The target is a TrmB transcriptional regulator from Archaeoglobales.

Target sequence: MEREIEELFEGEPSFQHILRCVLKLTPSEIEVYLSLHRHPNLGVDELAEIMGKDRSGVYRSLQSLMEKGLVKREYRILKHGGYKYLYIPIPIEELKEKLRSELENWFKKLNEIVEKFSIEESGKVS

Starting nanobody, numbered sequentially along its chain: EVQLVESGGGLVQAGGSLRLSCVASGITLDDDQLAWYRQPPGNERDWVATIIQEDIQYADSVKGRFTVSRDNAKNTLYLQMNSLEPEDTATYYCWDLDESIWGQGTLVTVSS

The two are predicted to dock like this:
């Protein structure tokens, strides 16, 4: 956390730094989320193959992204029966709105802590 | 025995046009959920377009330049590519979601 925060404020922070700090995404989760925008019609097997990644790792990232509300799972009914799961990322603009909202909440909470601090309270002796 | 075979790739000058074909054998493409993808040299395979029944969706980078169509009588999916740019250079693949199969790909090279 401190290292990630330091990197965020070192001159030129990236969008990836914000995703890691604010939404607590791992590099793997970010990679999977971005790849889904390029591959809207593939299941986990094909996605892992295209990314050159282990299926289990990609699946874990998808589960985490779904828990965080960044990816939805849809099933598609196949012509000859059965179904296939596809993973749909939230649009980039919706991700940006989520980030802005979280940043505003962070700032508000941190600012409340700063405003509530008093030397009299911190200097209390038992 | 189910196969998808792409053809129609080749070398073309910037601003030119090509028509790619994806011919199915061992299945009928009627109502199949189909897509075109492309793989630029040294990069991941990227989505180009999807056709589900009458609904056709395009990637932003190709909207207005590429057109997907299907000829059920010939069991063939088409990709008409116009106003080609060097950035369109890639191996183009068709994907059948219902069968979970890829074609072998056809190379398109756009020279400046």
């Amino acid at each position: 956390m401190e290292r990630e925060i330091e990197e965020l404020f070192e001159g030129e922070p990236s969008f990836q730094h914000i995703l890691r700090c604010v939404l607590k995404l791992t590099p793997s989760e970010i990679e999977v989320y971005l790849s889904l925008h390029r591959h809207p019609n593939l299941g986990v097997d094909e996605l892992a193959e295209i990314m050159g990644k282990d299926r289990s790792g990609v699946y874990r990232s998808l589960q985490s992204l779904m828990e965080k509300g960044l990816v939805k799972r849809e099933y598609r009914i196949l012509k000859h029966g059965g179904y296939k799961y596809l993973y749909i990322p939230i649009p980039i603009e919706e991700l940006k709105e989520k980030l802005r909202s979280e940043l505003e909440n962070w700032f508000k909470k941190l600012n409340e802590i700063v405003e509530k601090f008093s030397i009299e309270e911190s200097g209390k002796v038992s | 025995e189910v196969q998808l075979v792409e053809s129609g790739g080749g070398l073309v000058q910037a601003g030119g046009s090509l028509r790619l074909s994806c011919v199915a054998s061992g299945i009928t493409l009627d109502d199949d959920q189909l897509a075109w993808y492309r793989q630029p040299p040294g990069n991941e395979r990227d989505w180009v377009a999807t056709i589900i029944q009458e609904d056709i969706q395009y990637a932003d980078s190709v909207k207005g330049r590429f057109t997907v169509s299907r000829d059920n009588a010939k069991n063939t999916l088409y990709l008409q590519m116009n106003s080609l740019e060097p950035e369109d250079t890639a191996t183009y693949y068709c994907w059948d979601l219902d069968e979970s199969i890829w074609g072998q790909g056809t190379l398109v090279t756009v020279s400046s």

The structures here are computed rather than measured, so every effect on binding is a prediction.

## Step 1: S100F

In the binder's CDR3 loop, S100 hydrogen-bonds to target K84, so what happens when S100F puts an aromatic ring there?

Predicted binding is about the same, and the starting design remains the incumbent. F100 rests against target L42, K84 and L86, and the binder shifts. Binder D98 gains a salt bridge to target R76, while binder D46 loses its bridge to target R38. The gains and losses may simply cancel.

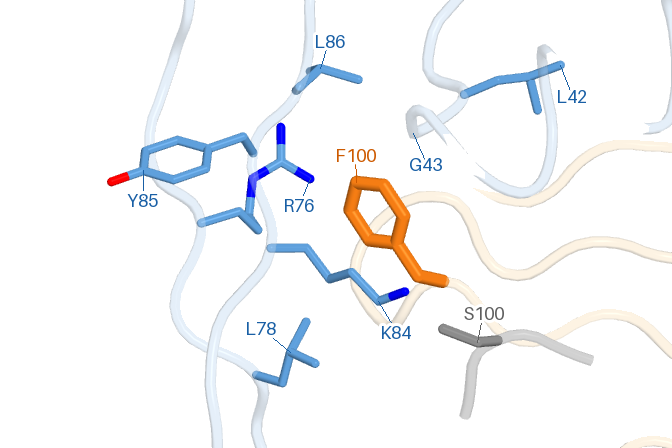
S100F near target L42, K84 and L86, with the old side chain in gray, the new one in orange and target residues in blue. In every panel, a dashed line is a polar contact in that particular model; some don't hold up in repeat predictions, and the text doesn't count them.

## Step 2: L97F and D98H

Binder L97 lies against target K84 and L86, while its neighbor D98 touches target K79 and makes backbone-mediated hydrogen bonds with K79 and H80. How do L97F and D98H fare together?

The pair scores below the incumbent. The variant has no reliable placement on the target, so contacts cannot show which change is responsible.

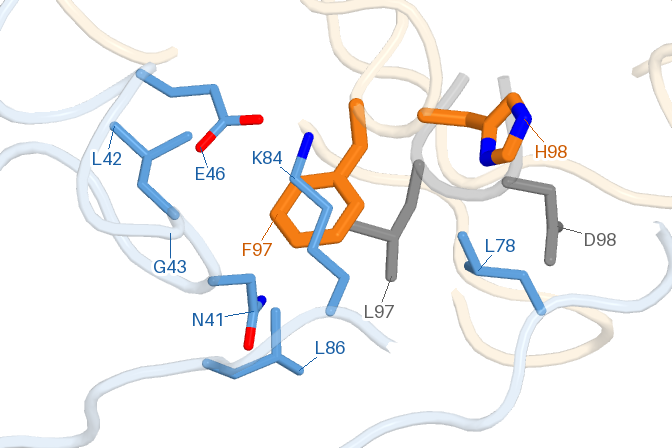
L97F and D98H, with target L78, K84 and L86.

## Step 3: I52M

Binder I52, in CDR2, only grazes target R76. Does the longer, more flexible side chain of I52M make a difference?

The modelled interface is no better or worse, and the incumbent stays. Methionine also just brushes R76, which suggests that either hydrophobic residue is tolerated here.

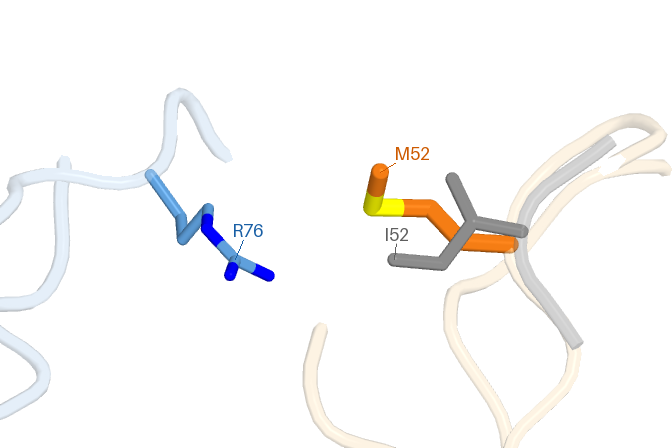
I52M beside target R76.

## Step 4: D30E and D31G

In the binder's CDR1, D30 makes faint contact with target K79, and D31 has no lasting partner. What comes of lengthening one with D30E and removing the other's side chain with D31G?

Predicted binding is stronger, and both changes enter the incumbent. E30 forms a backbone hydrogen bond with target K79, which G31 lightly touches. Glycine's flexibility may help the loop settle against the lysine, but neither change is tested alone, so the credit belongs to the pair.

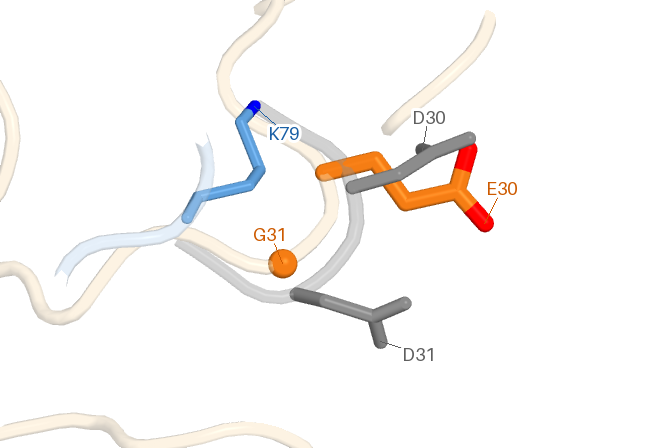
D30E and D31G beside target K79.

## Step 5: G31Y and D98M

Binder G31 skims target K79, and binder D98 hydrogen-bonds to that lysine's backbone. What if G31Y and D98M make both positions larger?

Together they are predicted to weaken binding greatly, and they are dropped. No dependable bound structure emerges. Tyrosine could restrict CDR1, and methionine lacks aspartate's hydrogen-bonding oxygens, but these possibilities cannot be separated.

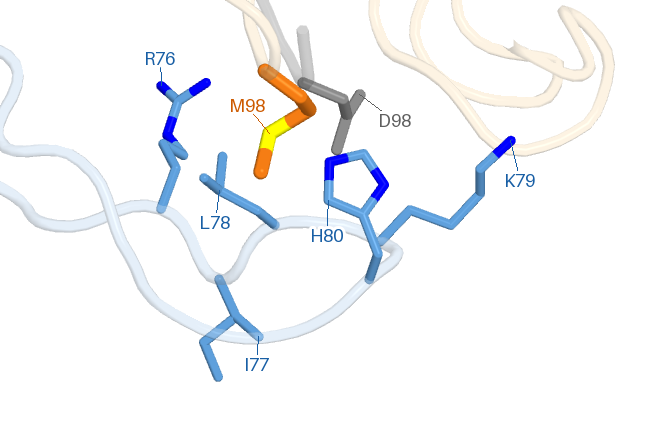
D98M overlaid on the earlier design's pose, near target R76, K79 and H80.

## Step 6: L97Y

Binder L97 now nestles among target R76, K84 and L86. How does that site take the aromatic ring of L97Y?

The change is expected to hurt, so leucine stays. Where the variant sits is uncertain. One plausible reading is that a broad, rigid ring fits less well than an aliphatic side chain between the target's leucine and the carbon stems of its basic residues.

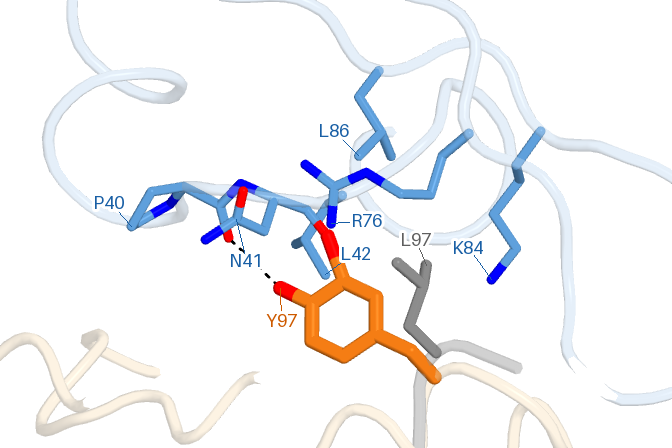
L97Y among target R76, K84 and L86.

## Step 7: Q33T and D98V

Binder Q33 hydrogen-bonds to target R76, as binder D98 does to the backbone of target K79. What follows when Q33T and D98V install short, branched side chains?

The variant scores far below the incumbent and cannot be placed with confidence. Threonine may be too short to reach R76, and valine's side chain cannot hydrogen-bond. Either loss, or both, could matter.

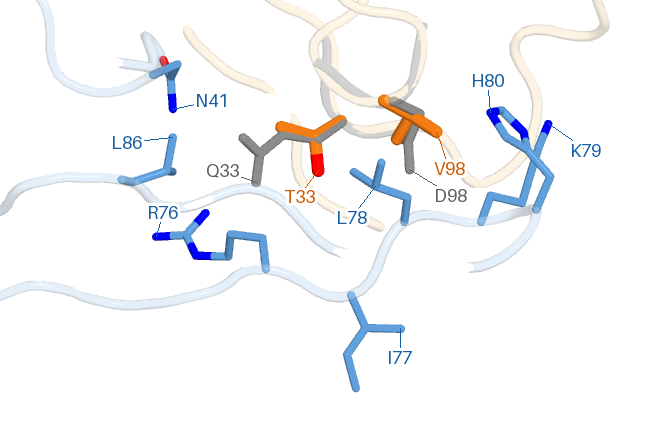
Q33T and D98V laid onto the earlier design's pose, with target N41, R76 and K79.

## Step 8: Q33K

What does Q33K do on its own, putting a positive charge in place of the binder amide that bonds to target R76?

Predicted binding is much weaker, and glutamine is kept. There is no trustworthy pose to inspect, but chemistry offers a likely reason. Glutamine can accept a hydrogen bond from arginine, whereas a charged lysine cannot and would tend to repel it.

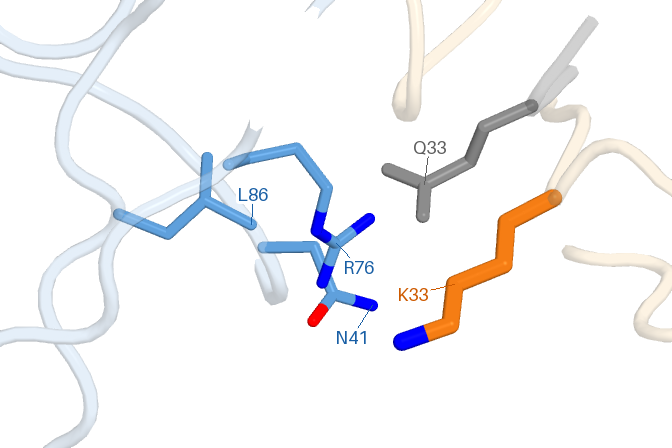
Q33K with target N41, R76 and L86.

## Step 9: L97G and S100D

Binder L97 contacts target R76, K84 and L86, and binder S100 hydrogen-bonds to the same K84. What is the effect of stripping one side chain with L97G while making the other acidic with S100D?

The combination is expected to hurt badly and is set aside. Its binding position is unresolved. Aspartate could in principle pair with K84, while glycine gives up leucine's packing and probably loosens CDR3, though neither change can be judged separately.

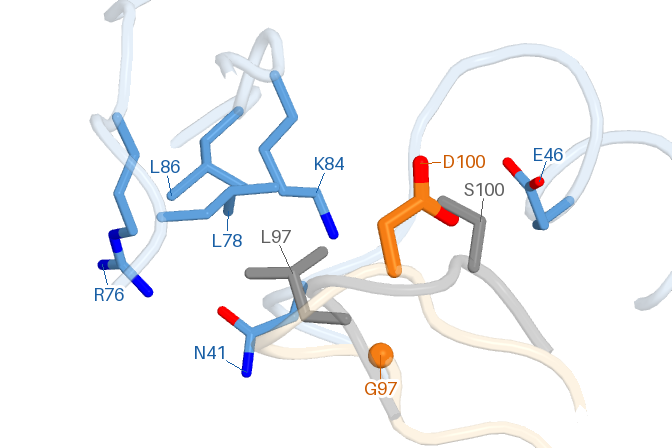
L97G and S100D near target E46, R76, K84 and L86.

## Step 10: G31M

Binder G31 has only a glancing contact with target K79. Does giving it a long side chain through G31M matter?

The variant scores level with the incumbent, which keeps its glycine. M31 finds no steady partner, yet the binder moves. Binder Y37 trades target L42 for H39 and I50, and binder T28 loses its backbone hydrogen bond with target K79. Glycine therefore seems dispensable at this position.

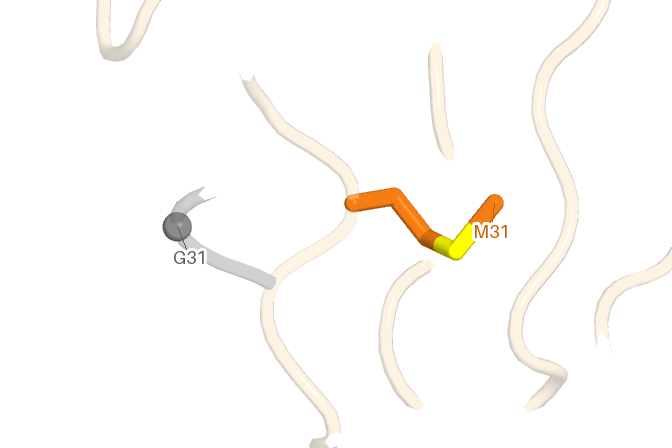
G31M with the old binder laid onto the new pose, and no target residue close enough to draw.

## Step 11: T28S and D98L

Binder T28 makes a backbone hydrogen bond with target K79, whose own backbone bonds to binder D98. How does the design respond to T28S with D98L?

Predicted binding is far weaker, so neither is retained. The complex has no well-defined arrangement. Serine could preserve a backbone bond, whereas leucine cannot replace a carboxylate, making D98L the likelier cause, although this step does not isolate it.

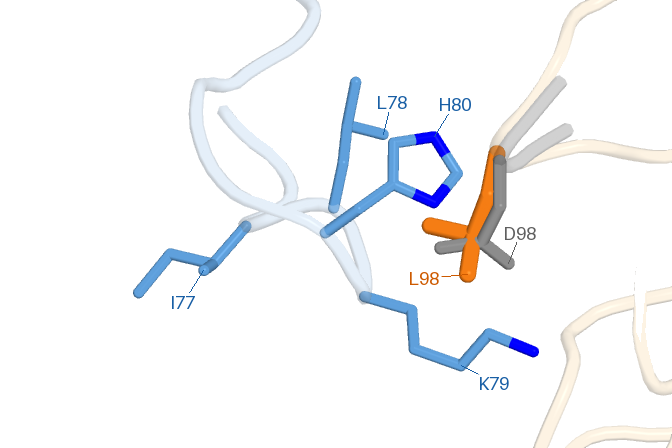
D98L superimposed on the earlier design's pose, beside target L78, K79 and H80.

## Step 12: D55N

Binder D55, in CDR2, has no consistent contact with the target. What happens when D55N removes its charge while keeping nearly the same shape?

The modelled interface improves greatly, and this variant becomes the incumbent. N55 has no steady contact either, but the binder repositions. Its Q33 bonds to the backbone of target N41, and its Y37 leaves target L42 to hydrogen-bond with H39 and lean on I50. Binder E44 loses its salt bridge to target R38, and binder R45 its backbone bond to target H39.

Removing a charge may favor the new orientation from a distance. The contacts do not explain the size of the gain, especially as Y37 moves similarly in step 10 without benefit.

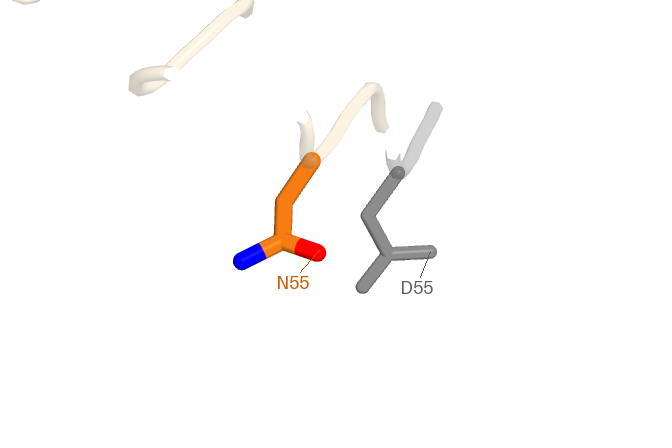
D55N, with no target residue near enough to be shown.

## Step 13: L97V

In the shifted pose, binder L97 sits against target E46. What does trimming it by a carbon with L97V do?

The change is predicted to strengthen binding and is carried forward. V97 touches the same glutamate, so no new partner accounts for the result. A compact, branched side chain may fit more neatly or steady the loop while still providing nonpolar packing.

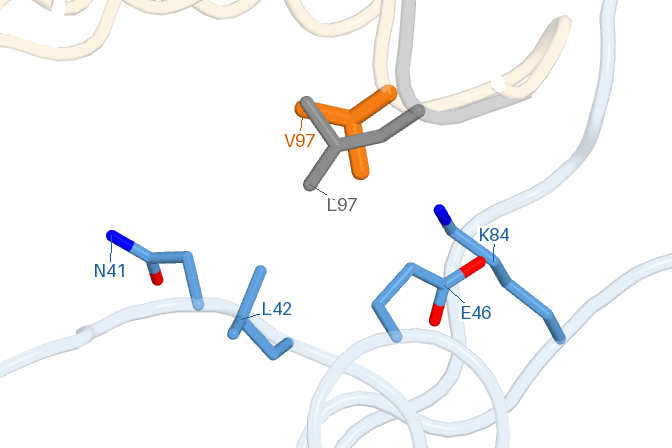
L97V with target N41, L42, E46 and K84.

## Step 14: S100K

Binder S100 now only brushes target E49. How does the positive charge of S100K fare beside this acidic stretch?

Predicted binding is essentially unchanged, and serine stays. K100 does form a salt bridge with target D45. The cost of shedding water and restraining a flexible lysine may offset the attraction, as often happens with surface ion pairs.

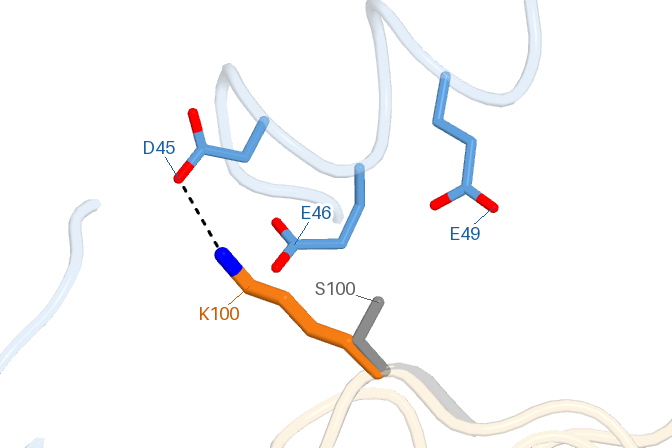
S100K near target D45, E46 and E49.

## Step 15: W95N and D98A

In CDR3, binder W95 lies across target L42, E46 and I50, while binder D98 now forms salt bridges with target R76 and K84. What if W95N and D98A shrink both?

This pair scores far below the incumbent and is discarded. No convincing pose is found. Asparagine lacks tryptophan's broad packing surface and alanine has no charge, so each could plausibly remove an anchor, in unknown proportion.

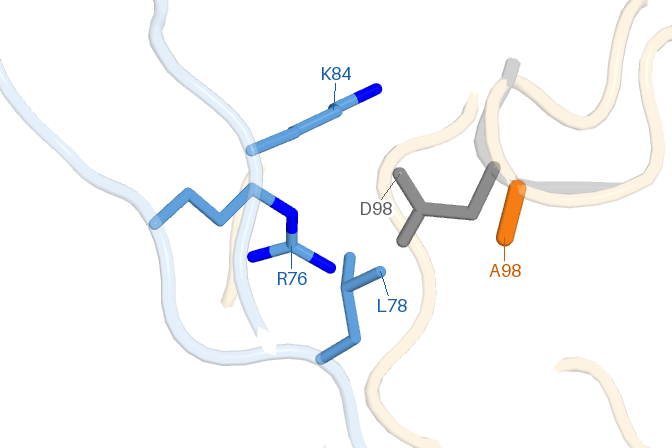
D98A placed on the earlier design's pose, with target R76, L78 and K84.

## Step 16: G31S and V97N

Binder G31 makes a backbone hydrogen bond with target R76, and binder V97 rests on target E46. How do the polar replacements G31S and V97N compare?

The modelled interface deteriorates sharply, leaving the incumbent in place. S31 keeps the bond to R76, and N97 both touches and hydrogen-bonds to target K84. Among other rearrangements, however, target K79 loses its backbone bond with binder E30 and its packing with binder D32.

The new polar contacts apparently fail to compensate for lost valine packing or a looser hold on K79. Either change could contribute.

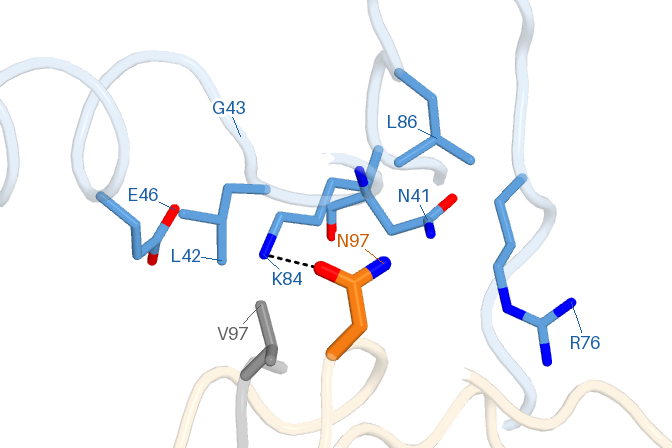
V97N among target E46, R76, K84 and L86.

## Step 17: D98T

Binder D98 pairs with the positive charges of target R76 and K84. What happens when D98T alone makes it neutral but still polar?

Predicted binding is much weaker, and aspartate remains. T98 has no salt bridges and only skims target L78 and K84. This isolated change suggests that the carboxylate matters, and its loss may also contribute to the earlier paired results at this position.

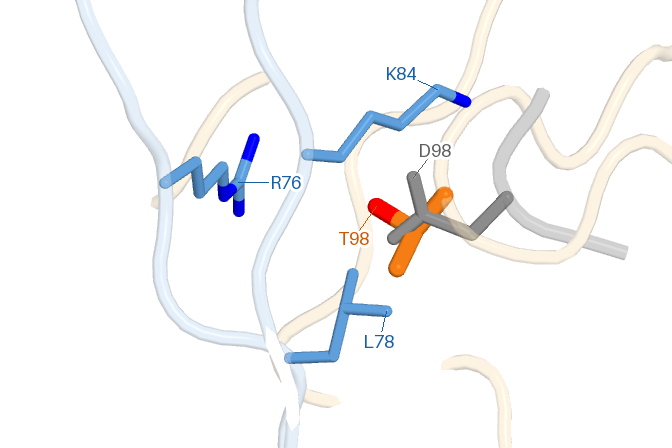
D98T beside target R76, L78 and K84.

## Step 18: D98E

What about D98E, which keeps the binder's negative charge facing target R76 and K84 but extends it by a carbon?

It scores below the incumbent and is not adopted, though the drop is smaller than with threonine. E98 retains the bridge to R76 and touches target L78, but no longer pairs with K84. Length seems to matter alongside charge, with aspartate positioned to serve both partners.

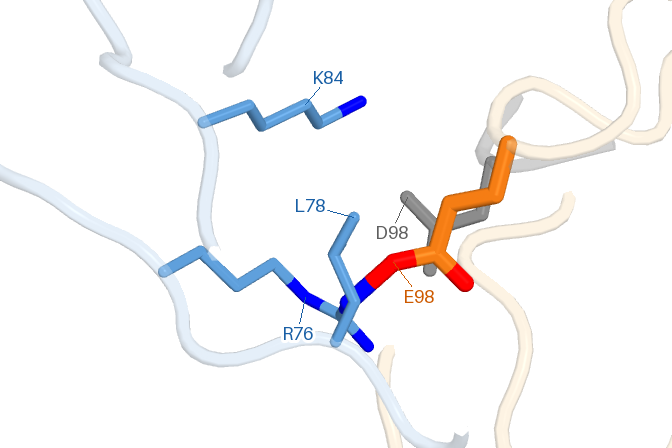
D98E beside target R76, L78 and K84.

## Step 19: D32L and D98Y

Binder D32 lies against target K79 and forms a salt bridge with it, while binder D98 bridges target R76 and K84. What results from the larger, uncharged side chains of D32L and D98Y?

They are predicted to weaken binding severely, and the incumbent stands. The variant's position on the target is unclear. Losing acids opposite a basic surface is a likely explanation, although the share of each change is unknown.

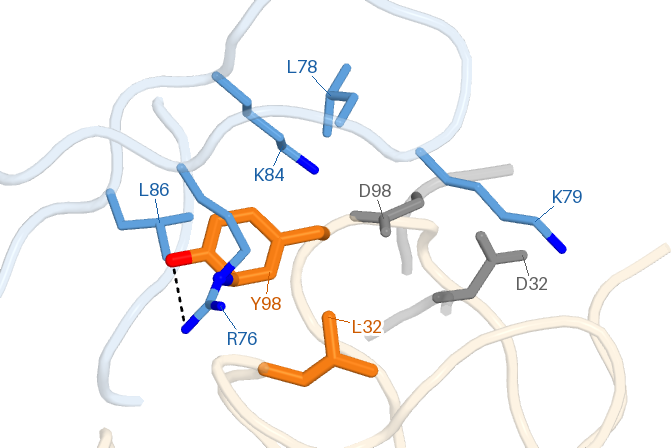
D32L and D98Y with target R76, K79 and K84.

## What the predictions favor

The best design overall carries D30E, D31G, D55N and L97V. Its predicted binding is much stronger than the starting nanobody's, and its interface is modelled with confidence.

Final sequence: EVQLVESGGGLVQAGGSLRLSCVASGITLEGDQLAWYRQPPGNERDWVATIIQENIQYADSVKGRFTVSRDNAKNTLYLQMNSLEPEDTATYYCWDVDESIWGQGTLVTVSS

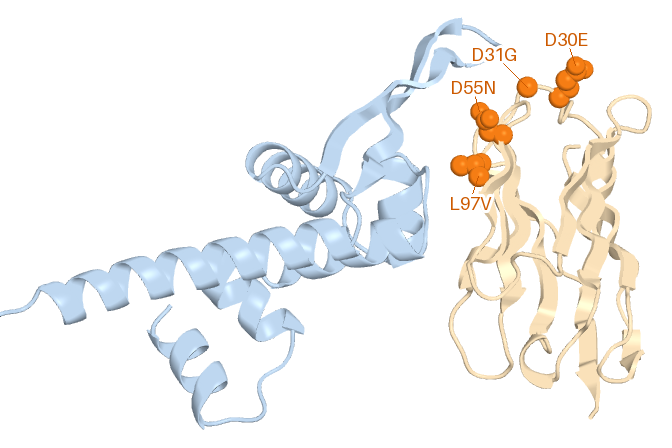
The whole final complex, with the target in pale blue, the binder in pale orange and side chains that differ from the start as orange spheres.

Opposite the target's basic patch of R76, K79 and K84, the predictions favor well-placed acids. The clearest case is aspartate at binder position 98: every variant that replaces it scores lower, even with glutamate. Binder D32 pairs with target K79, and binder T28, E30 and G31 add backbone hydrogen bonds to the patch. Nearby, binder position 33 favors neutral glutamine over lysine.

Around target H39, L42, E46 and I50, the modelled interface uses the binder's aromatic Y37, W95 and W102. Binder W47 covers target P40, binder D46 pairs with target R38, and binder Q33, I52 and Q57 meet target N41. These roles come mainly from the final structure, since few of these residues are changed alone.

At binder position 97, the predictions favor a compact aliphatic residue, with valine the best of those tried. At position 55 they favor asparagine over aspartate, despite the lack of steady contact. Single changes at positions 31, 52 and 100 make little predicted difference. The changes to avoid are tyrosine at 97, lysine at 33 and, most consistently, any loss of the short acid at 98.